User: What surface does this minibinder cover on its target, a DUF4259 domain-containing protein from Streptosporangiales?

Target: MTRTQVDGRSVMGTWGPGPFQSDYAADFVDEVDAASLEAQVELVSSTLHEMARSTGRIPDGAEGVAAAALVAGQCPGGESYATDEGAPKRPLPSFPTELRAVAAAAMTRALDRDSGMGDGWVEAGEAAAWRAEVERIRTLLLQADGAKPHR

Starting binder: SELERKIRKYEYRFIRLTRERKRQLRALAPSYEERKEQKAFMKELHKLFYKVVDEFLEKGSPKGLDKKMEKVFKEIDKKFKKFYKEQKKIAAQ

Backbone model:
């Protein structure tokens, strides 16, 4: 569950460390499910680009982790993200392969201390599990990006 | 087609706009109840926009689309400014 919940102004609605286990991630997935195929690519791409180039706190960073998981779901070893509970219900288009590096950069930002994303966990074990999940997503993306025949 | 191309451009604009607006709301560190209100509000904006998209896809013509889209984006902006002001006031208390 959440995290730093005080006086009603904290971010909450997290039930696990996985990429689809928060209200913000679920809202993002709902937006993906509602969008046209081309708009799905734009939604994922713009979310990741904005996160990757961000500085400081990332208050909606859970959406970016969900977006990166969707890209990783199209990479070797990440296939379970495409069918995980909470993932989009409709088949997704193939994302541009260039997006893998952007998603990995967004995950690097998530792991940066100044993002604030690691600070919201009540239990240290969940914080560590969340960090491990983000690192796994990042690793899958980097491995897939380096394995492409045109790179 | 010209209609599909224009709708696609408006859809991209709407997506970028709503992502920015969600970021502003979430930066207020909303409570669980406020997050539920924000979700419902964003769904209302989504319905306003896609109602126009569906109308013009059914018509099959872009005639009048730009004017209708101008109106809906103005309404979205007006609704957001009001909702954001209310949410910001709550966060200050």
């Amino acid at each position: 569950m959440t995290r730093t919940q005080v006086d009603g102004r904290s971010v909450m609605g997290t039930w696990g460390p996985g990429p689809f286990q928060s209200d913000y991630a679920a809202d993002f997935v709902d937006e993906v499910d509602a969008a046209s195929l081309e708009a799905q690519v734009e939604l994922v791409s713009s979310t990741l680009h904005e996160m990757a180039r961000s500085t400081g706190r990332i208050p909606d960073g859970a959406e970016g982790v969900a977006a990166a998981a969707l890209v990783a779901g199209q990479c070797p070893g990440g296939e379970s993200y495409a069918t995980d509970e909470g993932a989009p219900k409709r088949p997704l288009p193939s994302f541009p392969t260039e997006l893998r590096a952007v998603a990995a950069a967004a995950m690097t930002r998530a792991l940066d201390r100044d993002s604030g994303m690691g600070d919201g966990w009540v239990e240290a074990g969940e914080a560590a599990a969340w960090r491990a999940e983000v690192e796994r997503i990042r690793t899958l993306l980097l491995q897939a990006d380096g394995a492409k025949p045109h790179r | 087609s010209e209609l599909e191309r224009k709708i696609r451009k408006y859809e991209y604009r709407f997506i970028r706009l709503t992502r920015e607006r969600k970021r502003q709301l979430r930066a207020l560190a909303p409570s669980y109840e406020e997050r539920k209100e924000q979700k419902a509000f964003m769904k209302e904006l989504h319905k306003l926009f896609y109602k126009v998209v569906d109308e013009f896809l059914e018509k099959g013509s872009p005639k009048g689309l730009d004017k209708k889209m101008e109106k809906v984006f103005k309404e979205i902006d007006k609704k957001f400014k009001k909702f954001y002001k209310e949410q910001k006031k709550i966060a200050a208390q």

Advisor: It covers a mostly helical, acidic surface. Binder helix 1 runs from target E38, past A39 and L43, to E50 and E63, while helix 2 lies by target M12, D23, Y24 and D27. All structures and binding outcomes here are computed, not measured.

User: The first round is R35Q, in helix 2. The arginine contacts target M12 and Y24 and forms a salt bridge with D23. What happens?

Advisor: Predicted binding is about the same, so the start remains the running best. Glutamine keeps only the contact with target Y24, while binder R19 gains a salt bridge to target E63. The charge at position 35 seems dispensable.

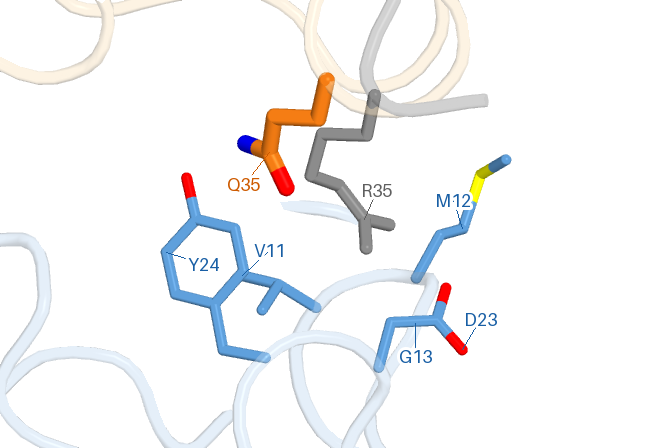
R35Q is shown near target M12, D23 and Y24, with the old side chain gray, the new one orange and target residues blue. Throughout, dashed lines are the polar contacts of just the one model drawn; the text counts only contacts that most of the models share.

User: What about R26Q, in helix 1? That arginine rests against target Y24 and D60 and pairs with E63.

Advisor: This variant is predicted to bind worse. It has no reliable placement on the target, so its contacts are unknown, but losing a positive charge beside two acids is a plausible cause.

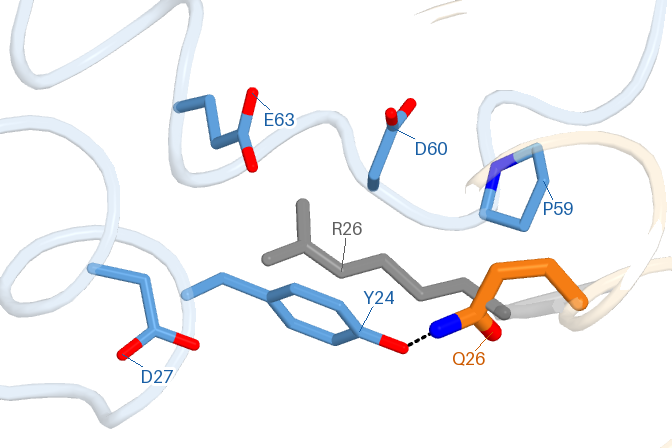
R26Q is shown with target Y24, D60 and E63.

User: And L28W, at the end of helix 1, where leucine only grazes target R9?

Advisor: The prediction hardly moves. Tryptophan finds no lasting contact, suggesting that its extra bulk has little to press against.

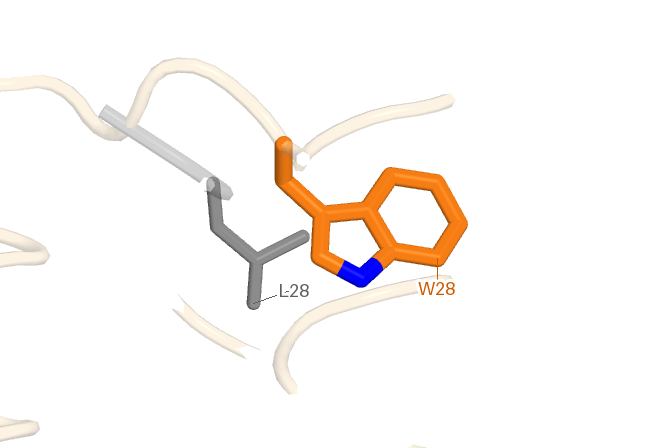
L28W is shown with no target residue close enough to draw.

User: Next come R19A and E34R together. Binder R19, in helix 1, touches target L43, hydrogen-bonds to S46 and T47, and pairs with E50. Binder E34, in helix 2, has no consistent target partner.

Advisor: The pair is predicted to bind worse, with no dependable pose. Removing the arginine's polar network could be responsible, but the two effects cannot be separated.

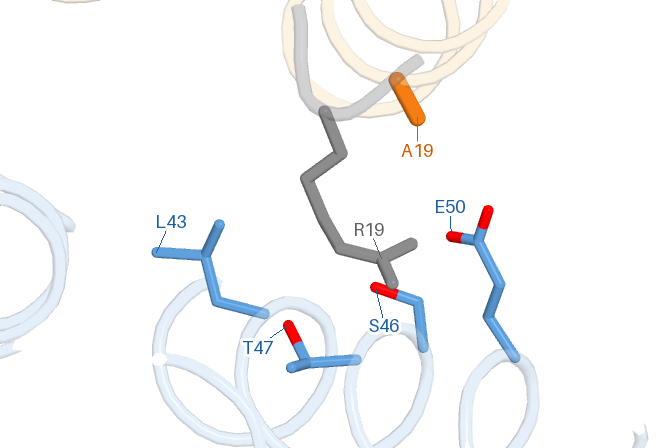
R19A is shown with target L43, S46, T47 and E50.

User: How does P30L fare? This proline, in the loop between the binder's helices, brushes target R9, S10 and Y24.

Advisor: It is predicted to bind about as well as the start. Leucine makes no persistent target contact, so its hydrophobic surface probably goes unused.

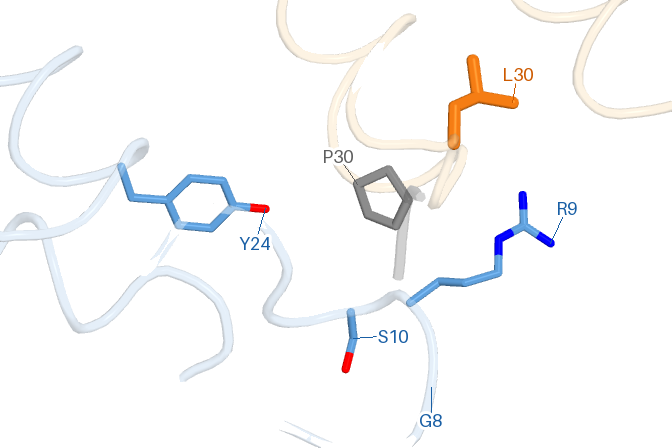
P30L is shown near target R9, S10 and Y24.

User: What about R8Y with R19N? Binder R8, early in helix 1, lies against target E38 in a salt bridge, and binder R19 has its network with target S46, T47 and E50.

Advisor: Predicted binding is worse, and the binder's placement is uncertain. Both substitutions remove a positive charge facing an acid, but neither can be blamed individually.

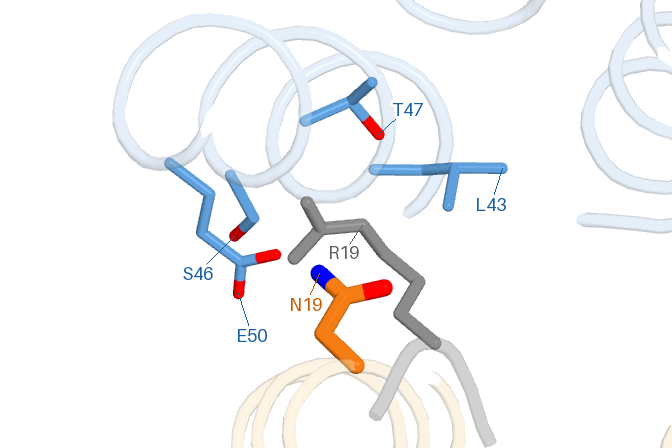
R19N is shown with target S46, T47 and E50.

User: And R8V alone, replacing that same partner of target E38?

Advisor: This is predicted to bind far better and becomes the running best. Valine still touches target E38, without the salt bridge, and the binder shifts. Binder I15 gains contact with target E42, binder R26 with target P59, and binder K39 with target D23, although binder R16 loses its bridge to target E42. A compact side chain may let the helix settle more favorably.

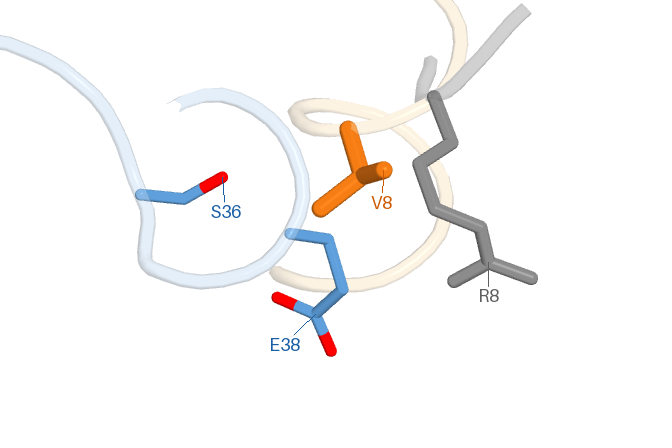
R8V is shown beside target S36 and E38.

User: With V8 carried forward, the next round combines I15K and R26D. The isoleucine sits against target A39, E42 and L43, and the arginine now touches target P59 and pairs with D60.

Advisor: The combination is predicted to bind far worse. No trustworthy pose emerges. Lysine would bring charge to a partly hydrophobic patch and aspartate would face another acid, so either could be costly.

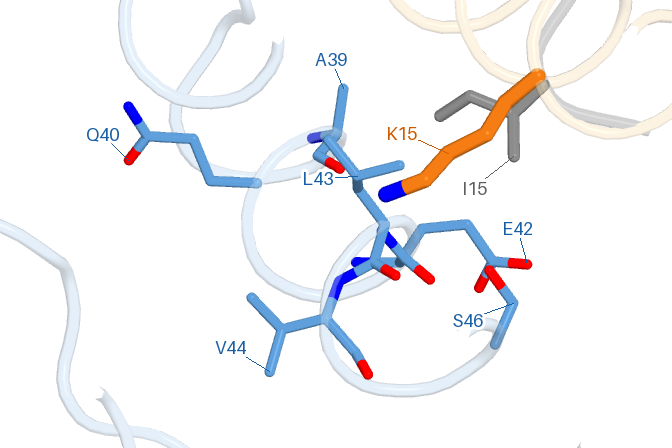
I15K is shown near target A39, E42 and L43, with the variant laid onto the earlier design's pose.

User: What does E11D do? This helix 1 glutamate hydrogen-bonds to the backbone and side chain of target S36 and touches A39.

Advisor: Predicted binding is far worse, with no reliable pose. The charge is unchanged, so reach is the likely issue: aspartate is one carbon shorter and may miss those hydrogen bonds.

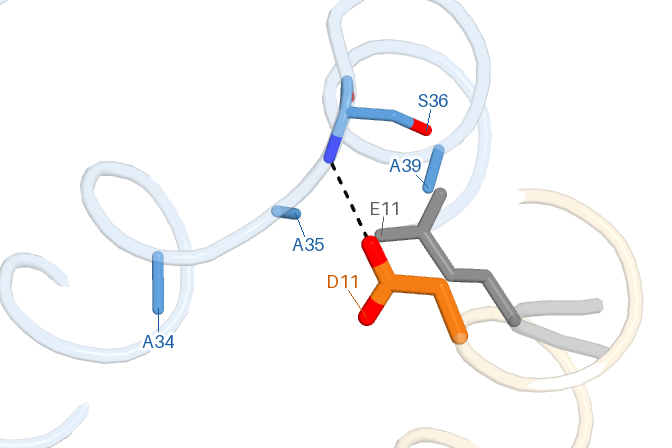
E11D is shown with target S36 and A39.

User: And R23H, where the helix 1 arginine forms a salt bridge with target E50?

Advisor: That one is predicted to bind worse. Histidine touches and hydrogen-bonds to target E50, but being mostly neutral, it probably replaces the charge attraction only in part.

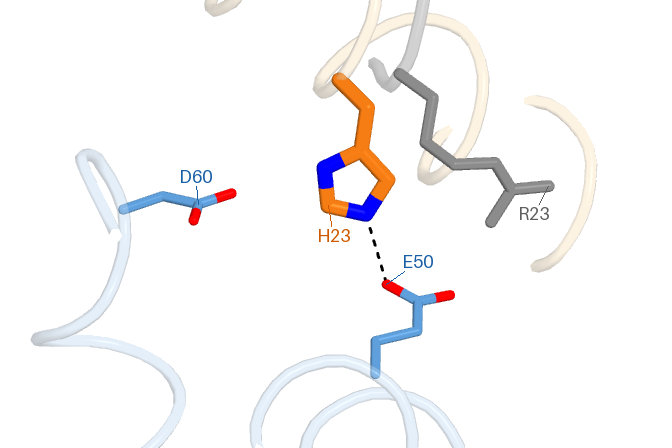
R23H is shown with target E50 and D60.

User: How about I15Q alone, at the isoleucine lying on target A39, E42 and L43?

Advisor: It is predicted to bind far worse. Glutamine hydrogen-bonds to the backbone of target A39 and still touches L43. The new bond apparently cannot repay the cost of putting a polar amide on this patch.

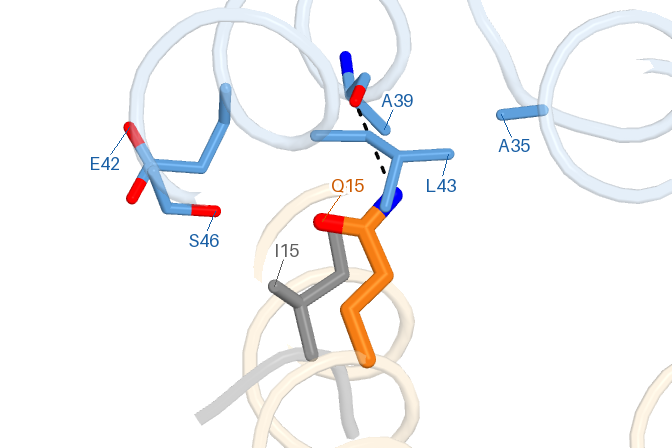
I15Q is shown with target A39, E42 and L43.

User: Next is A29P, in the binder's loop. The alanine has no stable target contact in the running best.

Advisor: The proline variant is predicted to bind better and becomes the running best. It has no stable target contact either, so contacts do not explain the gain. Proline restricts the backbone and might steady the turn between the helices.

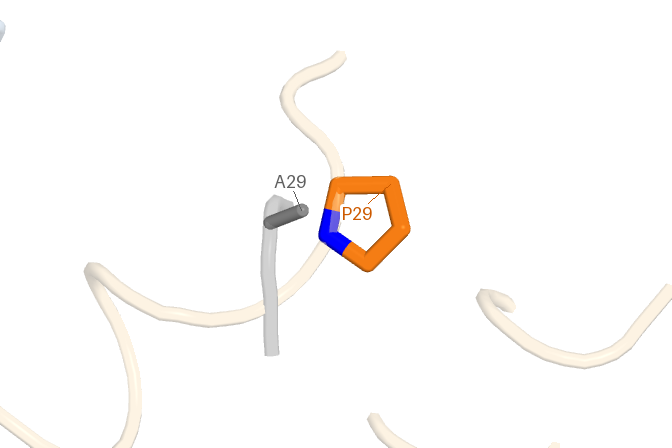
A29P is shown with no target residue near enough to draw.

User: With V8 and P29 in place, what about K22E? This helix 1 lysine pairs with target E63.

Advisor: Predicted binding becomes far worse. The new glutamate sits close to target E63, probably turning attraction into repulsion. Binder R26 also moves its salt bridge from target D60 to E63.

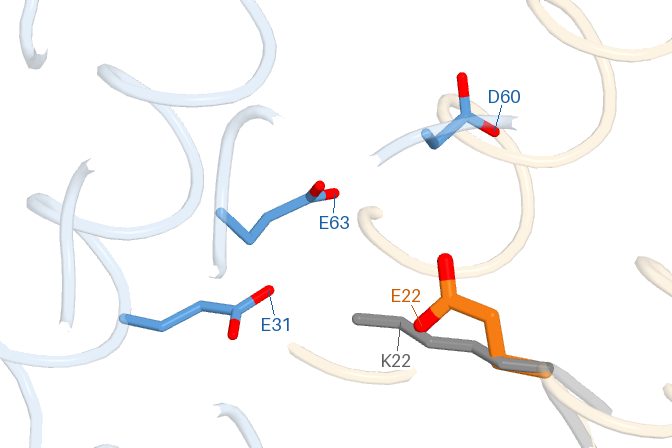
K22E is shown with target E31, D60 and E63.

User: And E11T with Y32Q? The glutamate hydrogen-bonds to target S36, and the tyrosine, in helix 2, leans on target M12.

Advisor: Together they are predicted to bind far worse, and the pose is unresolved. Threonine may be too short, as aspartate seems to be, though losing the aromatic ring could also matter.

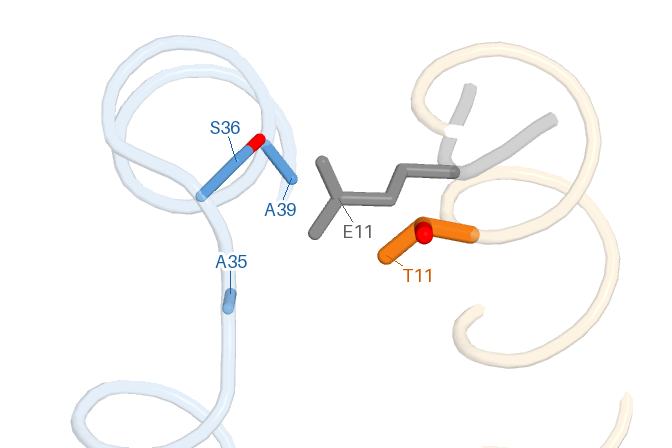
E11T is shown with target A35, S36 and A39.

User: What about R35Q with K39R, both in helix 2? Here the arginine touches target P59, while the lysine lies against target D23, Y24 and D27, pairing with D27.

Advisor: This design is predicted to bind better, and both substitutions join the running best. Binder Q35 rests on target Y24, and binder R39 bridges to both target D23 and D27, which may suit arginine's broad charged tip. R35Q alone makes little difference, but that is on the starting design, so the credit stays with the pair.

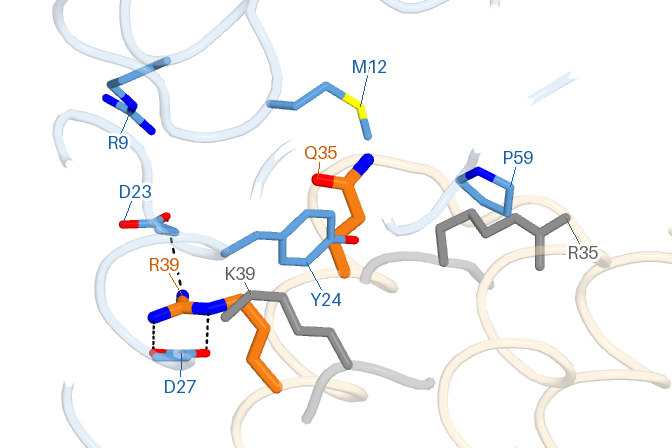
K39R and R35Q are shown with target D23, Y24, D27 and P59.

User: The next round has R19W and Q35F. The arginine now hydrogen-bonds to target T47 and pairs with E50 and E63, and the glutamine touches target Y24.

Advisor: The result is predicted to bind far worse. Tryptophan lies against target E50, phenylalanine against target D23 and Y24, and the binder shifts, parting its I15 from target E42. Bulky rings may fit poorly beside these acids, though neither is tested alone.

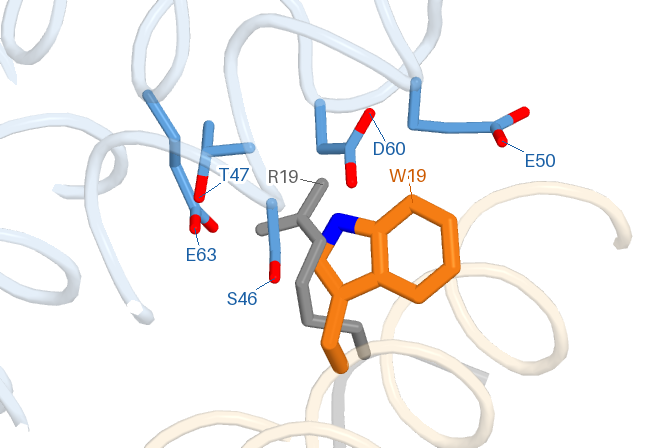
R19W is shown with target T47, E50 and E63.

User: And R19A with H46F? The arginine has those same partners, and the histidine, in helix 2, touches target E31.

Advisor: Predicted binding is about level, so the running best stands. Alanine scarcely reaches target E50, and phenylalanine keeps the contact with target E31. Either the arginine's network matters less than it appears to in this design, or phenylalanine offsets its loss.

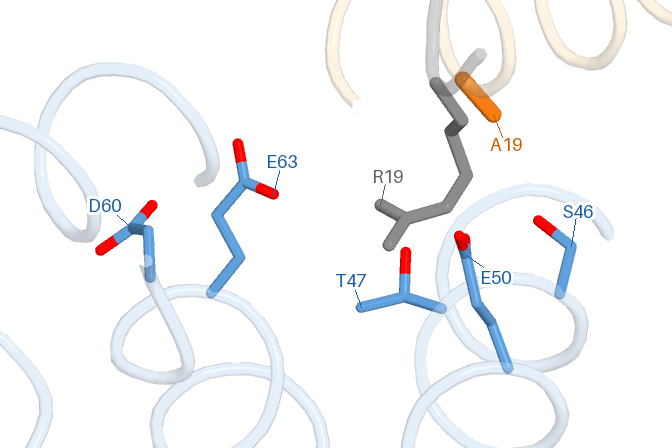
R19A is shown with target T47, E50 and E63.

User: What does I15M do to the isoleucine's fit against target A39, E42 and L43?

Advisor: The variant is predicted to bind about equally well and is not carried forward. Methionine touches the same residues, although the pose shifts and binder R19 loses its salt bridges. Set beside glutamine, this suggests that hydrophobic character matters more here than exact shape.

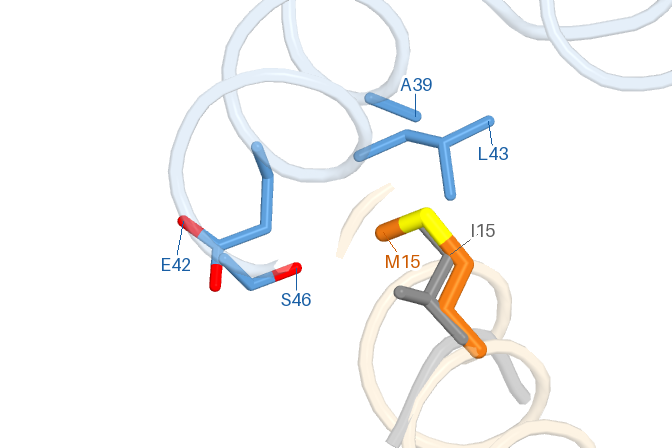
I15M is shown with target A39, E42 and L43.

User: Which design is best overall?

Advisor: The one carrying R8V, A29P, R35Q and K39R. It is predicted to bind far better than the start, with a confidently modelled interface.

Its sequence: SELERKIVKYEYRFIRLTRERKRQLRALPPSYEEQKEQRAFMKELHKLFYKVVDEFLEKGSPKGLDKKMEKVFKEIDKKFKKFYKEQKKIAAQ

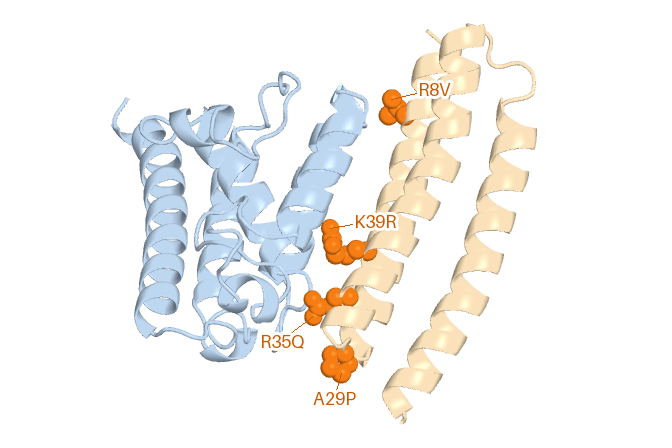
The whole final complex is shown with the target pale blue, the binder pale orange and the side chains that differ from the start as orange spheres.

User: So what does this target want from a binder?

Advisor: Early in helix 1, the predictions favor a compact valine at position 8 against target E38, a glutamate at 11 long enough to hydrogen-bond to target S36, and a hydrophobic isoleucine or methionine at 15 over target A39 and L43.

Farther along, they favor positive charges: binder K22 facing target E31 and E63, binder R23 facing target E50, and binder R26 facing target D60 and E63. Binder R19 joins this network, but its own contribution is unsettled, since it only ever changes alongside another residue.

Beyond helix 1, they favor proline at loop position 29 and the combination of glutamine at 35, on target Y24, with arginine at 39, reaching target D23 and D27.

The changes to avoid, going by the predictions, are shortening binder position 11, making 15 polar, placing large aromatics at both 19 and 35, and giving up the positive charge at 22, 23 or 26, especially for an acid.